Scientist: The target is a GNAT family N-acetyltransferase, with this sequence: MAENLQIRLADPKEADRLAEIEAICFPPAEAASHEDVVNRMGAFPENFVVAVKNDQIVGFINGGTTDKPVLPDEFYHDITLHKKDGEIQTVFGLNVIPEYRHQGIAGELVEYFKNLAKERGKKALILTCKEHMIPFYESHGLKKLGVADSCHGGATWYDMQIWF

The starting minibinder is: MDREIQEKLLKEFMEIVKTSKDEEELRKRAEELKEKHKDKFKGAKSTDNYIGLLDEKGKPAFAYSLESKKFYIYDDDGAEEVKQ

A model of the two together, with the target as the first chain:
């Protein structure tokens, strides 16, 4: 575990900081816009988990919830598709700023989010990831299903999921 | 696994990939590398996407992408592309 690391639910007033982190961590074609991050935080703040170190947020994981184990592209932009009582936890993004990488913070965020979904009675956690991230998510218990029906950012994405 | 040791073993793995004639030979030699250094590796894993070695804790140490032909080194924050 990283020294002096706190993992907790985000505060809605932290939305601007999370948007900054998103822009740092993803190329422009893949990053959620500032508006999308703010809108998600306003709509489902309970699905935002932050990593805090040295009195600053250095990473976060977030997603929506739904009734089906699929993650279509519109789910990233249309908060009306979010279902608070949905049985499936999704992940939109996993972020750690460069200065705080190589300390295991991303792994801690993933494990925290999995446990939170399980405690909330969700049946599964799902995400899409690039090929090189498959071994990382597999080491956290997710299984690859195949190539996702998604082309955001022009990349090939793979569906990953874990059922509780 | 110590990062300096991990990078040294990655060089052995990269040589195996570069000198293997096909995926069958590559998978066999990756398993042999795991056995040669069984105090450092818990296993070898081959999928339709990658061939990789797992460190003593069962976490990915490094992998070779079968599609992109790139090498990656891992820790518990993800992957980093290895430049050649």
């Amino acid at each position: 575990m990283a020294e002096n690391l706190q993992i907790r639910l985000a505060d809605p007033k932290e939305a601007d900081r999370l948007a900054e982190i998103e822009a740092i961590c993803f190329p422009p074609a893949e990053a959620a816009s500032h508006e999308d991050v703010v809108n998600r935080m306003g709509a489902f703040p309970e699905n935002f988990v932050v990593a805090v170190k040295n009195d600053q947020i250095v990473g976060f994981i977030n997603g929506g919830t739904t009734d089906k184990p699929v993650l279509p592209d519109e789910f990233y932009h249309d908060i009306t598709l979010h279902k608070k009582d949905g049985e499936i936890q999704t992940v939109f993004g996993l972020n750690v700023i460069p200065e705080y990488r190589h300390q295991g913070i991303a792994g801690e965020l993933v494990e925290y989010f999995k446990n939170l979904a399980k405690e909330r009675g969700k049946k599964a956690l799902i995400l899409t990831c690039k090929e090189h991230m498959i071994p990382f998510y597999e080491s956290h218990g997710l299984k690859k299903l195949g190539v996702a029906d998604s082309c955001h950012g022009g990349a090939t994405w793979y569906d990953m999921q874990i059922w509780f | 696994m110590d990062r300096e040791i991990q990078e040294k073993l990655l060089k052995e793995f990269m040589e195996i990939v570069k000198t293997s004639k096909d995926e069958e030979e590559l998978r066999k030699r990756a398993e042999e590398l795991k056995e040669k250094h069984k105090d450092k590796f818990k296993g070898a894993k081959s999928t339709d996407n990658y061939i990789g070695l797992l460190d003593e804790k069962g976490k990915p140490a490094f992998a070779y992408s079968l599609e992109s032909k790139k090498f990656y080194i891992y820790d518990d924050d993800g992957a980093e592309e290895v430049k050649q």

Colleague: Every structure and every judgment about binding here comes from computation, with no experimental measurement behind it.

Scientist: The first step makes two binder substitutions, p.Lys59Glu and p.Asp76Gly. Both original loop residues hydrogen-bond to the target's backbone, Lys59 at Ser139 and Asp76 at Gly107. What happens?

Colleague: The pair scores far below the start, which remains the working design. No reliable bound arrangement is predicted. Charge reversal or a floppier loop could be responsible, but their effects can't be separated.

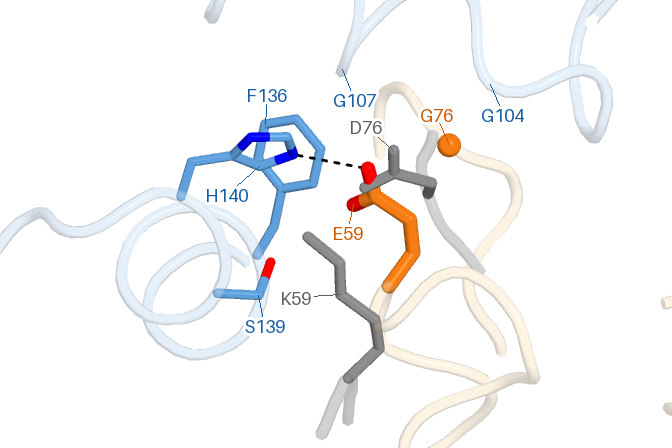
Binder p.Lys59Glu and p.Asp76Gly near target Gly107 and Ser139, with old side chains gray, new ones orange and target residues blue. Dashes in these pictures mark polar contacts in a single prediction; the discussion ignores those that don't recur across predictions.

Scientist: What about p.Arg27Lys? Arg27, in the binder's second helix, has no lasting contact with the target.

Colleague: It scores above the start and becomes the working design. Lys27 keeps the positive charge and doesn't engage the target either, so the contacts leave the gain unexplained.

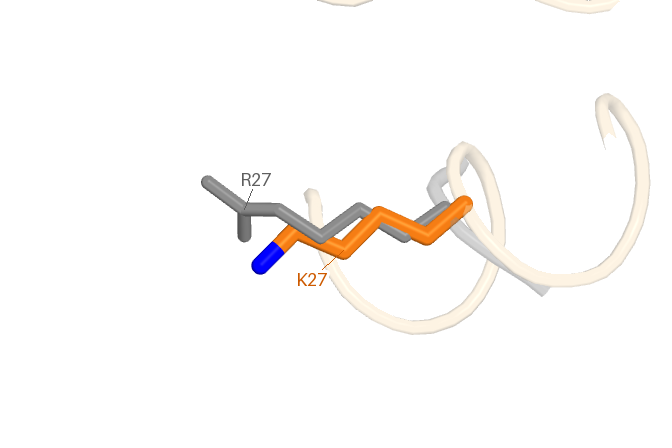
Binder p.Arg27Lys, with no target residue near enough to show.

Scientist: Binder loop residue Asn49 rests against target Glu131 and Lys144, hydrogen-bonding to both. How does p.Asn49Lys fare?

Colleague: Far below the working design, so Asn49 stays. Lysine only grazes those residues, and the hydrogen bonds disappear. An amide can both donate and accept hydrogen bonds, whereas lysine only donates and is probably repelled by target Lys144.

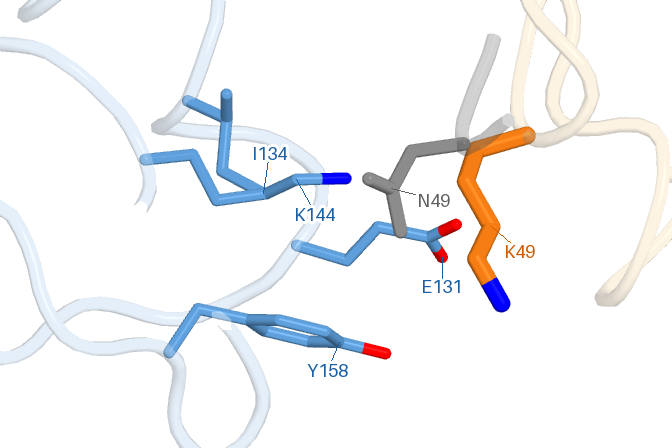
Binder p.Asn49Lys beside target Glu131 and Lys144.

Scientist: Next come p.Ser68Leu and p.Asp77Glu, both in binder loops. Ser68 brushes target Glu131. Asp77 nestles against target Arg101, Gly104 and Ala106 and hydrogen-bonds to the backbone from His102 through Ala106.

Colleague: Together they score far below the working design and are dropped. The prediction gives no dependable placement for the binder. That target backbone seems to cradle aspartate's carboxylate, and glutamate may be too long to fit, though the leucine could also contribute.

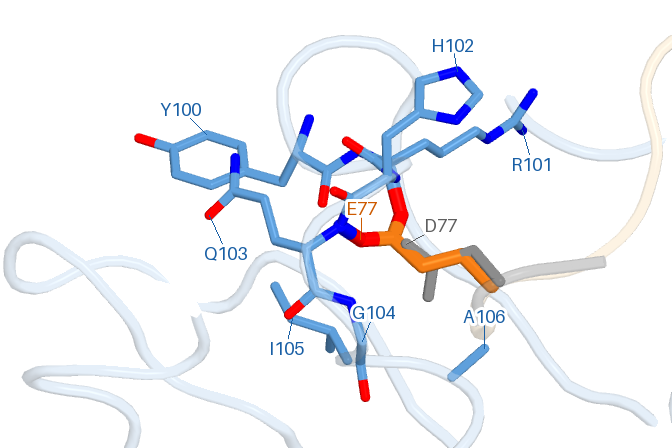
Binder p.Asp77Glu against the target stretch from Tyr100 to Ala106.

Scientist: Pro60, in a binder loop, lies against target Pro135 and Ser139. What does p.Pro60Leu do?

Colleague: It puts the score far below the working design's, and proline is retained. Leu60 touches target Pro135 but not Ser139. Despite new contacts elsewhere, binder Tyr50 loses its hydrogen bond to target Glu138, and binder Asp76 no longer leans on target Gly104. Proline's rigid ring probably helps keep the interface aligned.

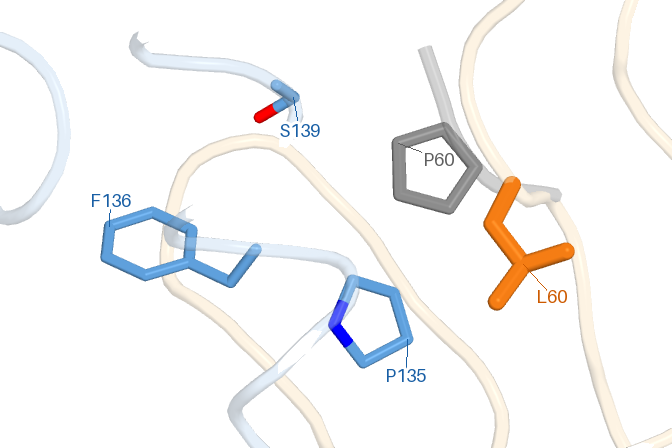
Binder p.Pro60Leu near target Pro135, Phe136 and Ser139.

Scientist: And p.Glu67Ala with p.Asp76Gln? Binder loop residue Glu67 sits near the similarly charged target Glu131, while binder Asp76 touches target Gly104 and shares a backbone hydrogen bond with Gly107.

Colleague: That combination scores far below the working design, and neither is kept. Ala67 just skims target Glu131, and Gln76 preserves both contacts, so the contacts offer little explanation. Any relief of repulsion is apparently outweighed, but either substitution could carry the cost.

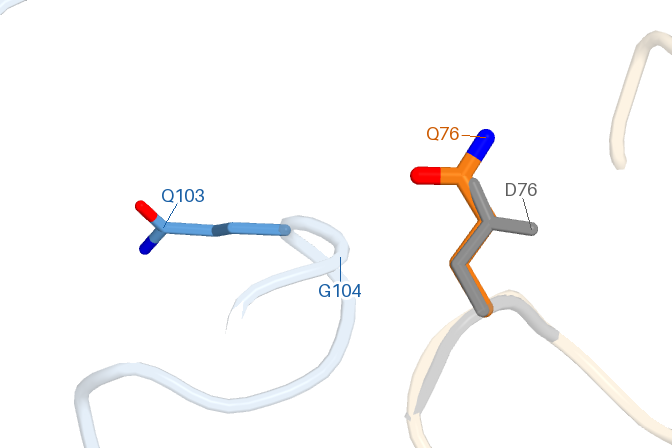
Binder p.Asp76Gln beside target Gln103 and Gly104.

Scientist: Lys45, on the binder's first strand, forms a salt bridge with target Glu138. Where does p.Lys45Leu land?

Colleague: Far below the working design, which keeps its lysine. Leu45 settles against target Pro135, and binder Tyr50 trades its hydrogen bond to target Glu138 for contacts with Glu131 and His132. Binder Asn49 and Ser65 lose hydrogen bonds too. Nonpolar contact seems a poor exchange for a charge pair that may also position its neighbors.

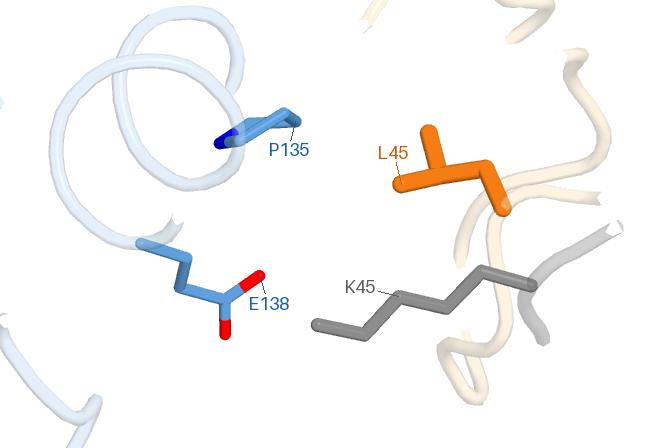
Binder p.Lys45Leu with target Pro135 and Glu138.

Scientist: This step makes p.Asp76Glu alone, at the binder residue that touches target Gly104 and bonds to Gly107's backbone.

Colleague: The variant scores far below the working design and is discarded. Glu76 keeps the backbone bond but loses the contact with target Gly104. Charge alone evidently isn't enough. The loop may need aspartate's short side chain, which would also fit the glycine and glutamine results, although those came with other substitutions.

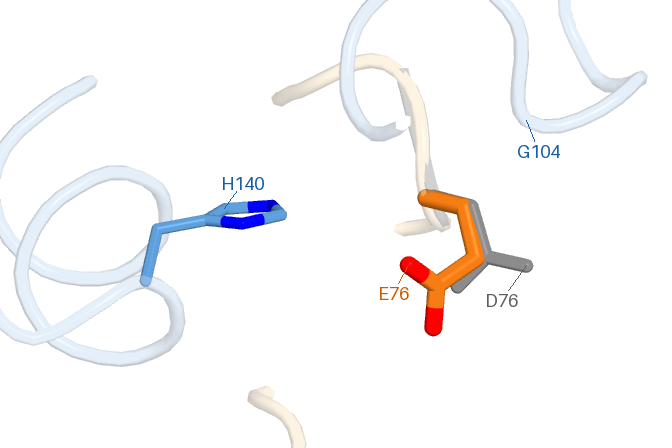
Binder p.Asp76Glu near target Gly104 and His140.

Scientist: Ser65, on the binder's third strand, hydrogen-bonds to target Glu131. What comes of p.Ser65Met?

Colleague: This scores above the working design and is carried forward with Lys27. Met65 lies across target Glu131, His132 and Pro135. Binder Glu67 is no longer close to target Glu131's negative charge, while binder Glu80 loses a hydrogen bond to target His102. The long, flexible, nonpolar side chain probably covers enough of the target helix to outweigh the lost bonds.

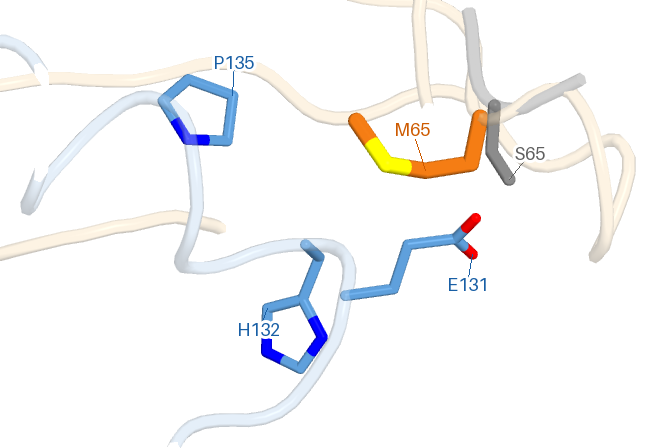
Binder p.Ser65Met with target Glu131, His132 and Pro135.

Scientist: How about p.Lys28Arg, at a position in the binder's second helix without persistent target contact?

Colleague: It scores about level with the working design, so Lys28 stays. Arginine finds no partner on the target either, and exchanging positive residues here seems to matter little.

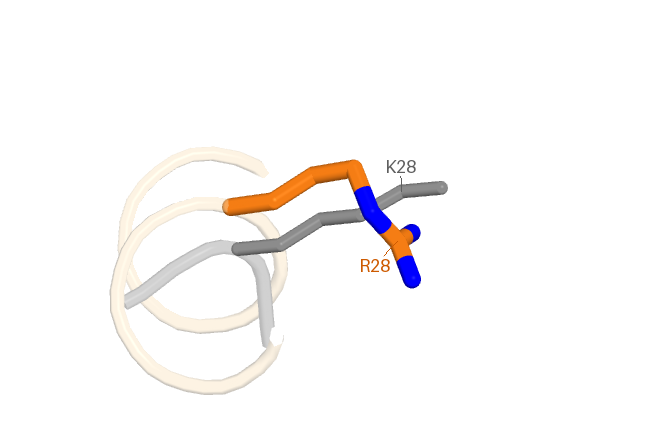
Binder p.Lys28Arg, with no target residue within drawing distance.

Scientist: Leu53, on the binder's second strand, also lacks a stable target contact. Does p.Leu53Gln change anything?

Colleague: The score is roughly unchanged, and the substitution isn't adopted. Glutamine is more polar but likewise stays off the target, which may be why the interface is indifferent.

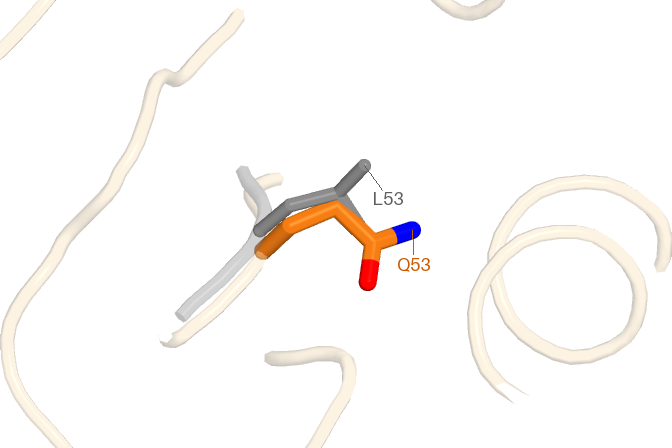
Binder p.Leu53Gln, with no target residue close enough to appear.

Scientist: Binder Asn49 now touches target Ile134 and Lys144, with a hydrogen bond to the latter. What follows from p.Asn49Gln?

Colleague: It comes out about even with the working design, which retains Asn49. Gln49 touches target Ile134 and Tyr158 and hydrogen-bonds to Lys144 and Tyr158. Binder Asp48 gains a salt bridge to target Lys144, and binder Ser68 a hydrogen bond to target Glu131. Either amide seems to suit this spot where lysine doesn't, but the extra contacts bring no clear benefit.

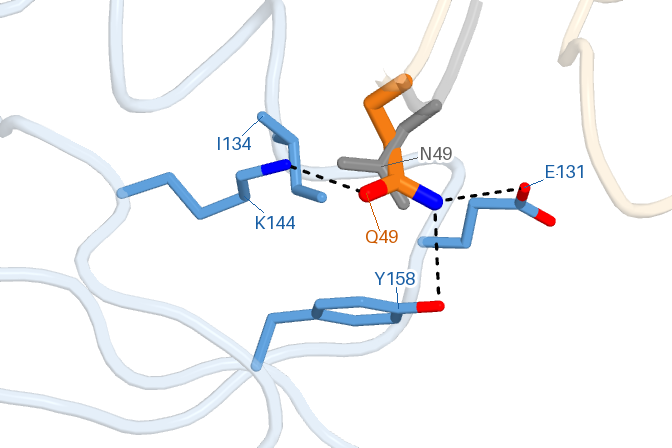
Binder p.Asn49Gln among target Ile134, Lys144 and Tyr158.

Scientist: Tyr72, on the binder's fourth strand, rests on target His132. And with p.Tyr72Leu?

Colleague: The score falls far below the working design's, so tyrosine remains. Leu72 still reaches target His132, but binder Met65 no longer does, and new hydrogen bonds to target His102 and His140 don't compensate. The flat aromatic ring may organize the packing around His132 in a way that branched leucine can't.

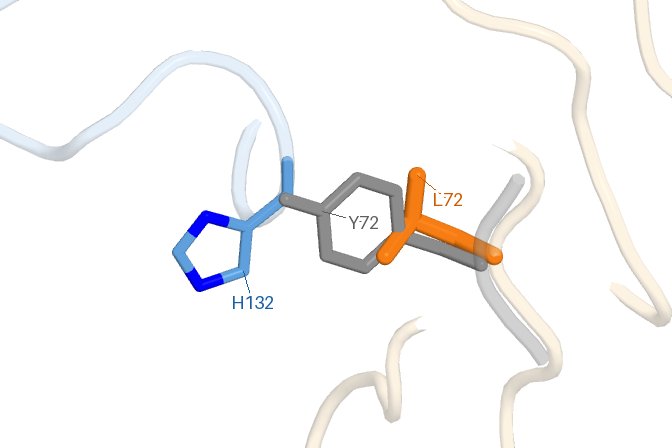
Binder p.Tyr72Leu next to target His132.

Scientist: On that same strand, Lys70 has no regular partner on the target. What is the effect of p.Lys70Gly?

Colleague: It roughly ties with the working design and is left out. Gly70 has no partner either, although binder Ser68 and Asp76 gain hydrogen bonds to target Glu131 and His140, respectively. This lysine appears dispensable for predicted binding.

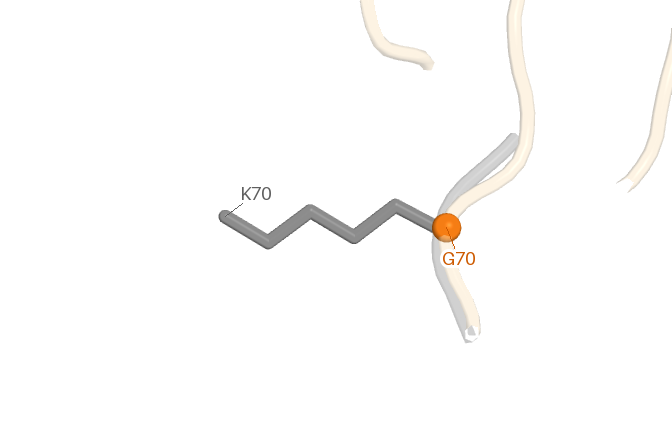
Binder p.Lys70Gly, with no target residue nearby to draw.

Scientist: Then there is p.Lys45Tyr, replacing the binder lysine that pairs with target Glu138.

Colleague: That scores far below the working design and is set aside. Tyr45 makes only glancing contact with target Glu138. Binder Glu67 gains a hydrogen bond to target Tyr158 but again lies near Glu131's like charge. As with leucine, losing the salt bridge is the likely cost.

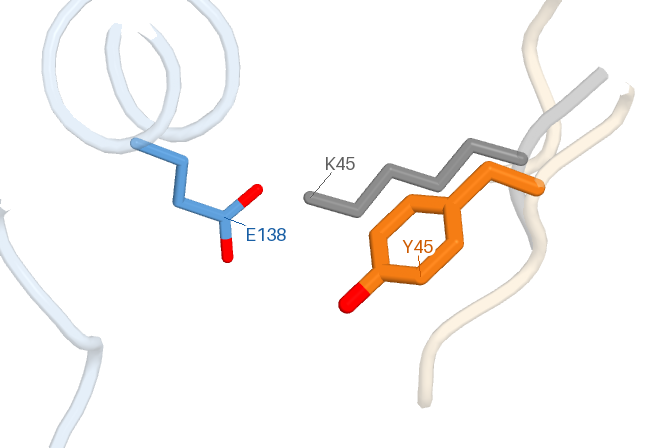
Binder p.Lys45Tyr beside target Glu138.

Scientist: What if p.Lys45Ala comes with p.Glu80Arg? Binder Lys45 has that salt bridge, and Glu80, in a binder loop, lightly touches target His102.

Colleague: The result is far below the working design, so both are rejected. Neither new residue holds a target contact. Arg80 may share the blame, but three different uncharged replacements for Lys45 now point to a need for its positive charge.

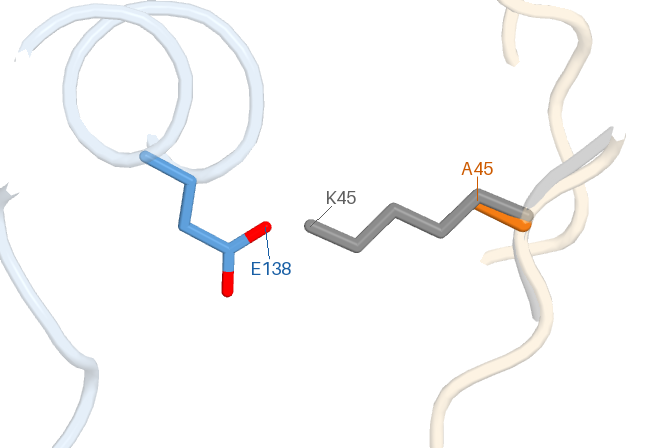
Binder p.Lys45Ala near target Glu138.

Scientist: Now take p.Leu33Phe with p.Gly78Leu. Leu33, in the binder's second helix, has no sustained target contact, and binder loop residue Gly78 only brushes target Met133 and Phe136.

Colleague: The pair scores above the working design, and both are kept. Phe33 stays off the target, while Leu78 tucks against target Leu94, Val96, Arg101, Ala106 and Met133. Binder Arg3 gains a hydrogen bond to target His102, binder Tyr74 meets target Phe136, and binder Asp75 forms a backbone bond with target Gly104. Binder Asp77 loses its bond to target Ala106. Filling a largely hydrophobic pocket is a plausible explanation, but no variant separates Leu78 from Phe33.

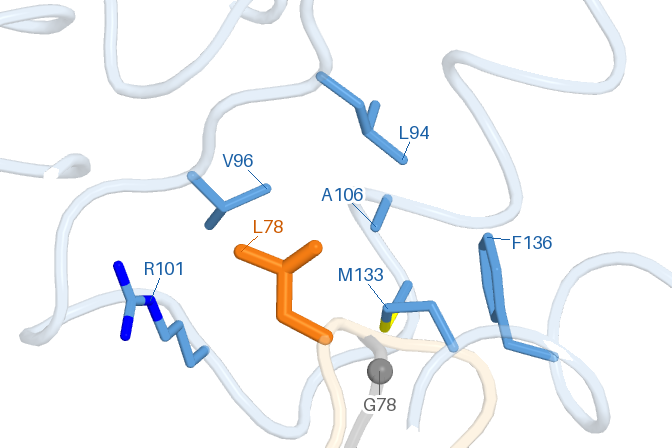
Binder p.Gly78Leu among target Leu94, Val96, Arg101, Ala106, Met133 and Phe136.

Scientist: Which design is best overall?

Colleague: The one carrying p.Arg27Lys, p.Leu33Phe, p.Ser65Met and p.Gly78Leu. It scores far above the start, and its interface is predicted with confidence. Its sequence is: MDREIQEKLLKEFMEIVKTSKDEEELKKRAEEFKEKHKDKFKGAKSTDNYIGLLDEKGKPAFAYMLESKKFYIYDDDLAEEVKQ

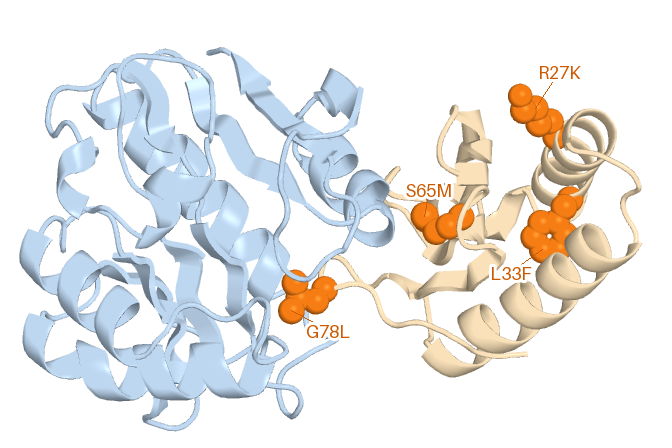
The final complex, with the target pale blue, the binder pale orange and side chains that differ from the start as orange spheres.

Scientist: So what does this target want from a binder?

Colleague: The predictions favor well-fitted polar anchors with nonpolar packing between them. Along the target helix from Glu131 to His140, that means positive binder Lys45 opposite target Glu138, rigid binder Pro60 against target Pro135, and binder Met65 and aromatic Tyr72 around target His132. Binder Tyr50 and Tyr74 also line this helix, though neither is varied. Beside target Lys144, either amide suits binder position 49.

Around the target loop from Tyr100 to Gly104, the predictions favor short aspartates at binder positions 76 and 77, and a leucine at 78 for the neighboring pocket. The evidence for 77 and 78 comes from paired substitutions, so it is less certain.

In the binder, they argue against removing the charge at 45, putting lysine at 49, replacing the rings at 60 or 72 with leucine, or lengthening those aspartates, even when the charge is preserved.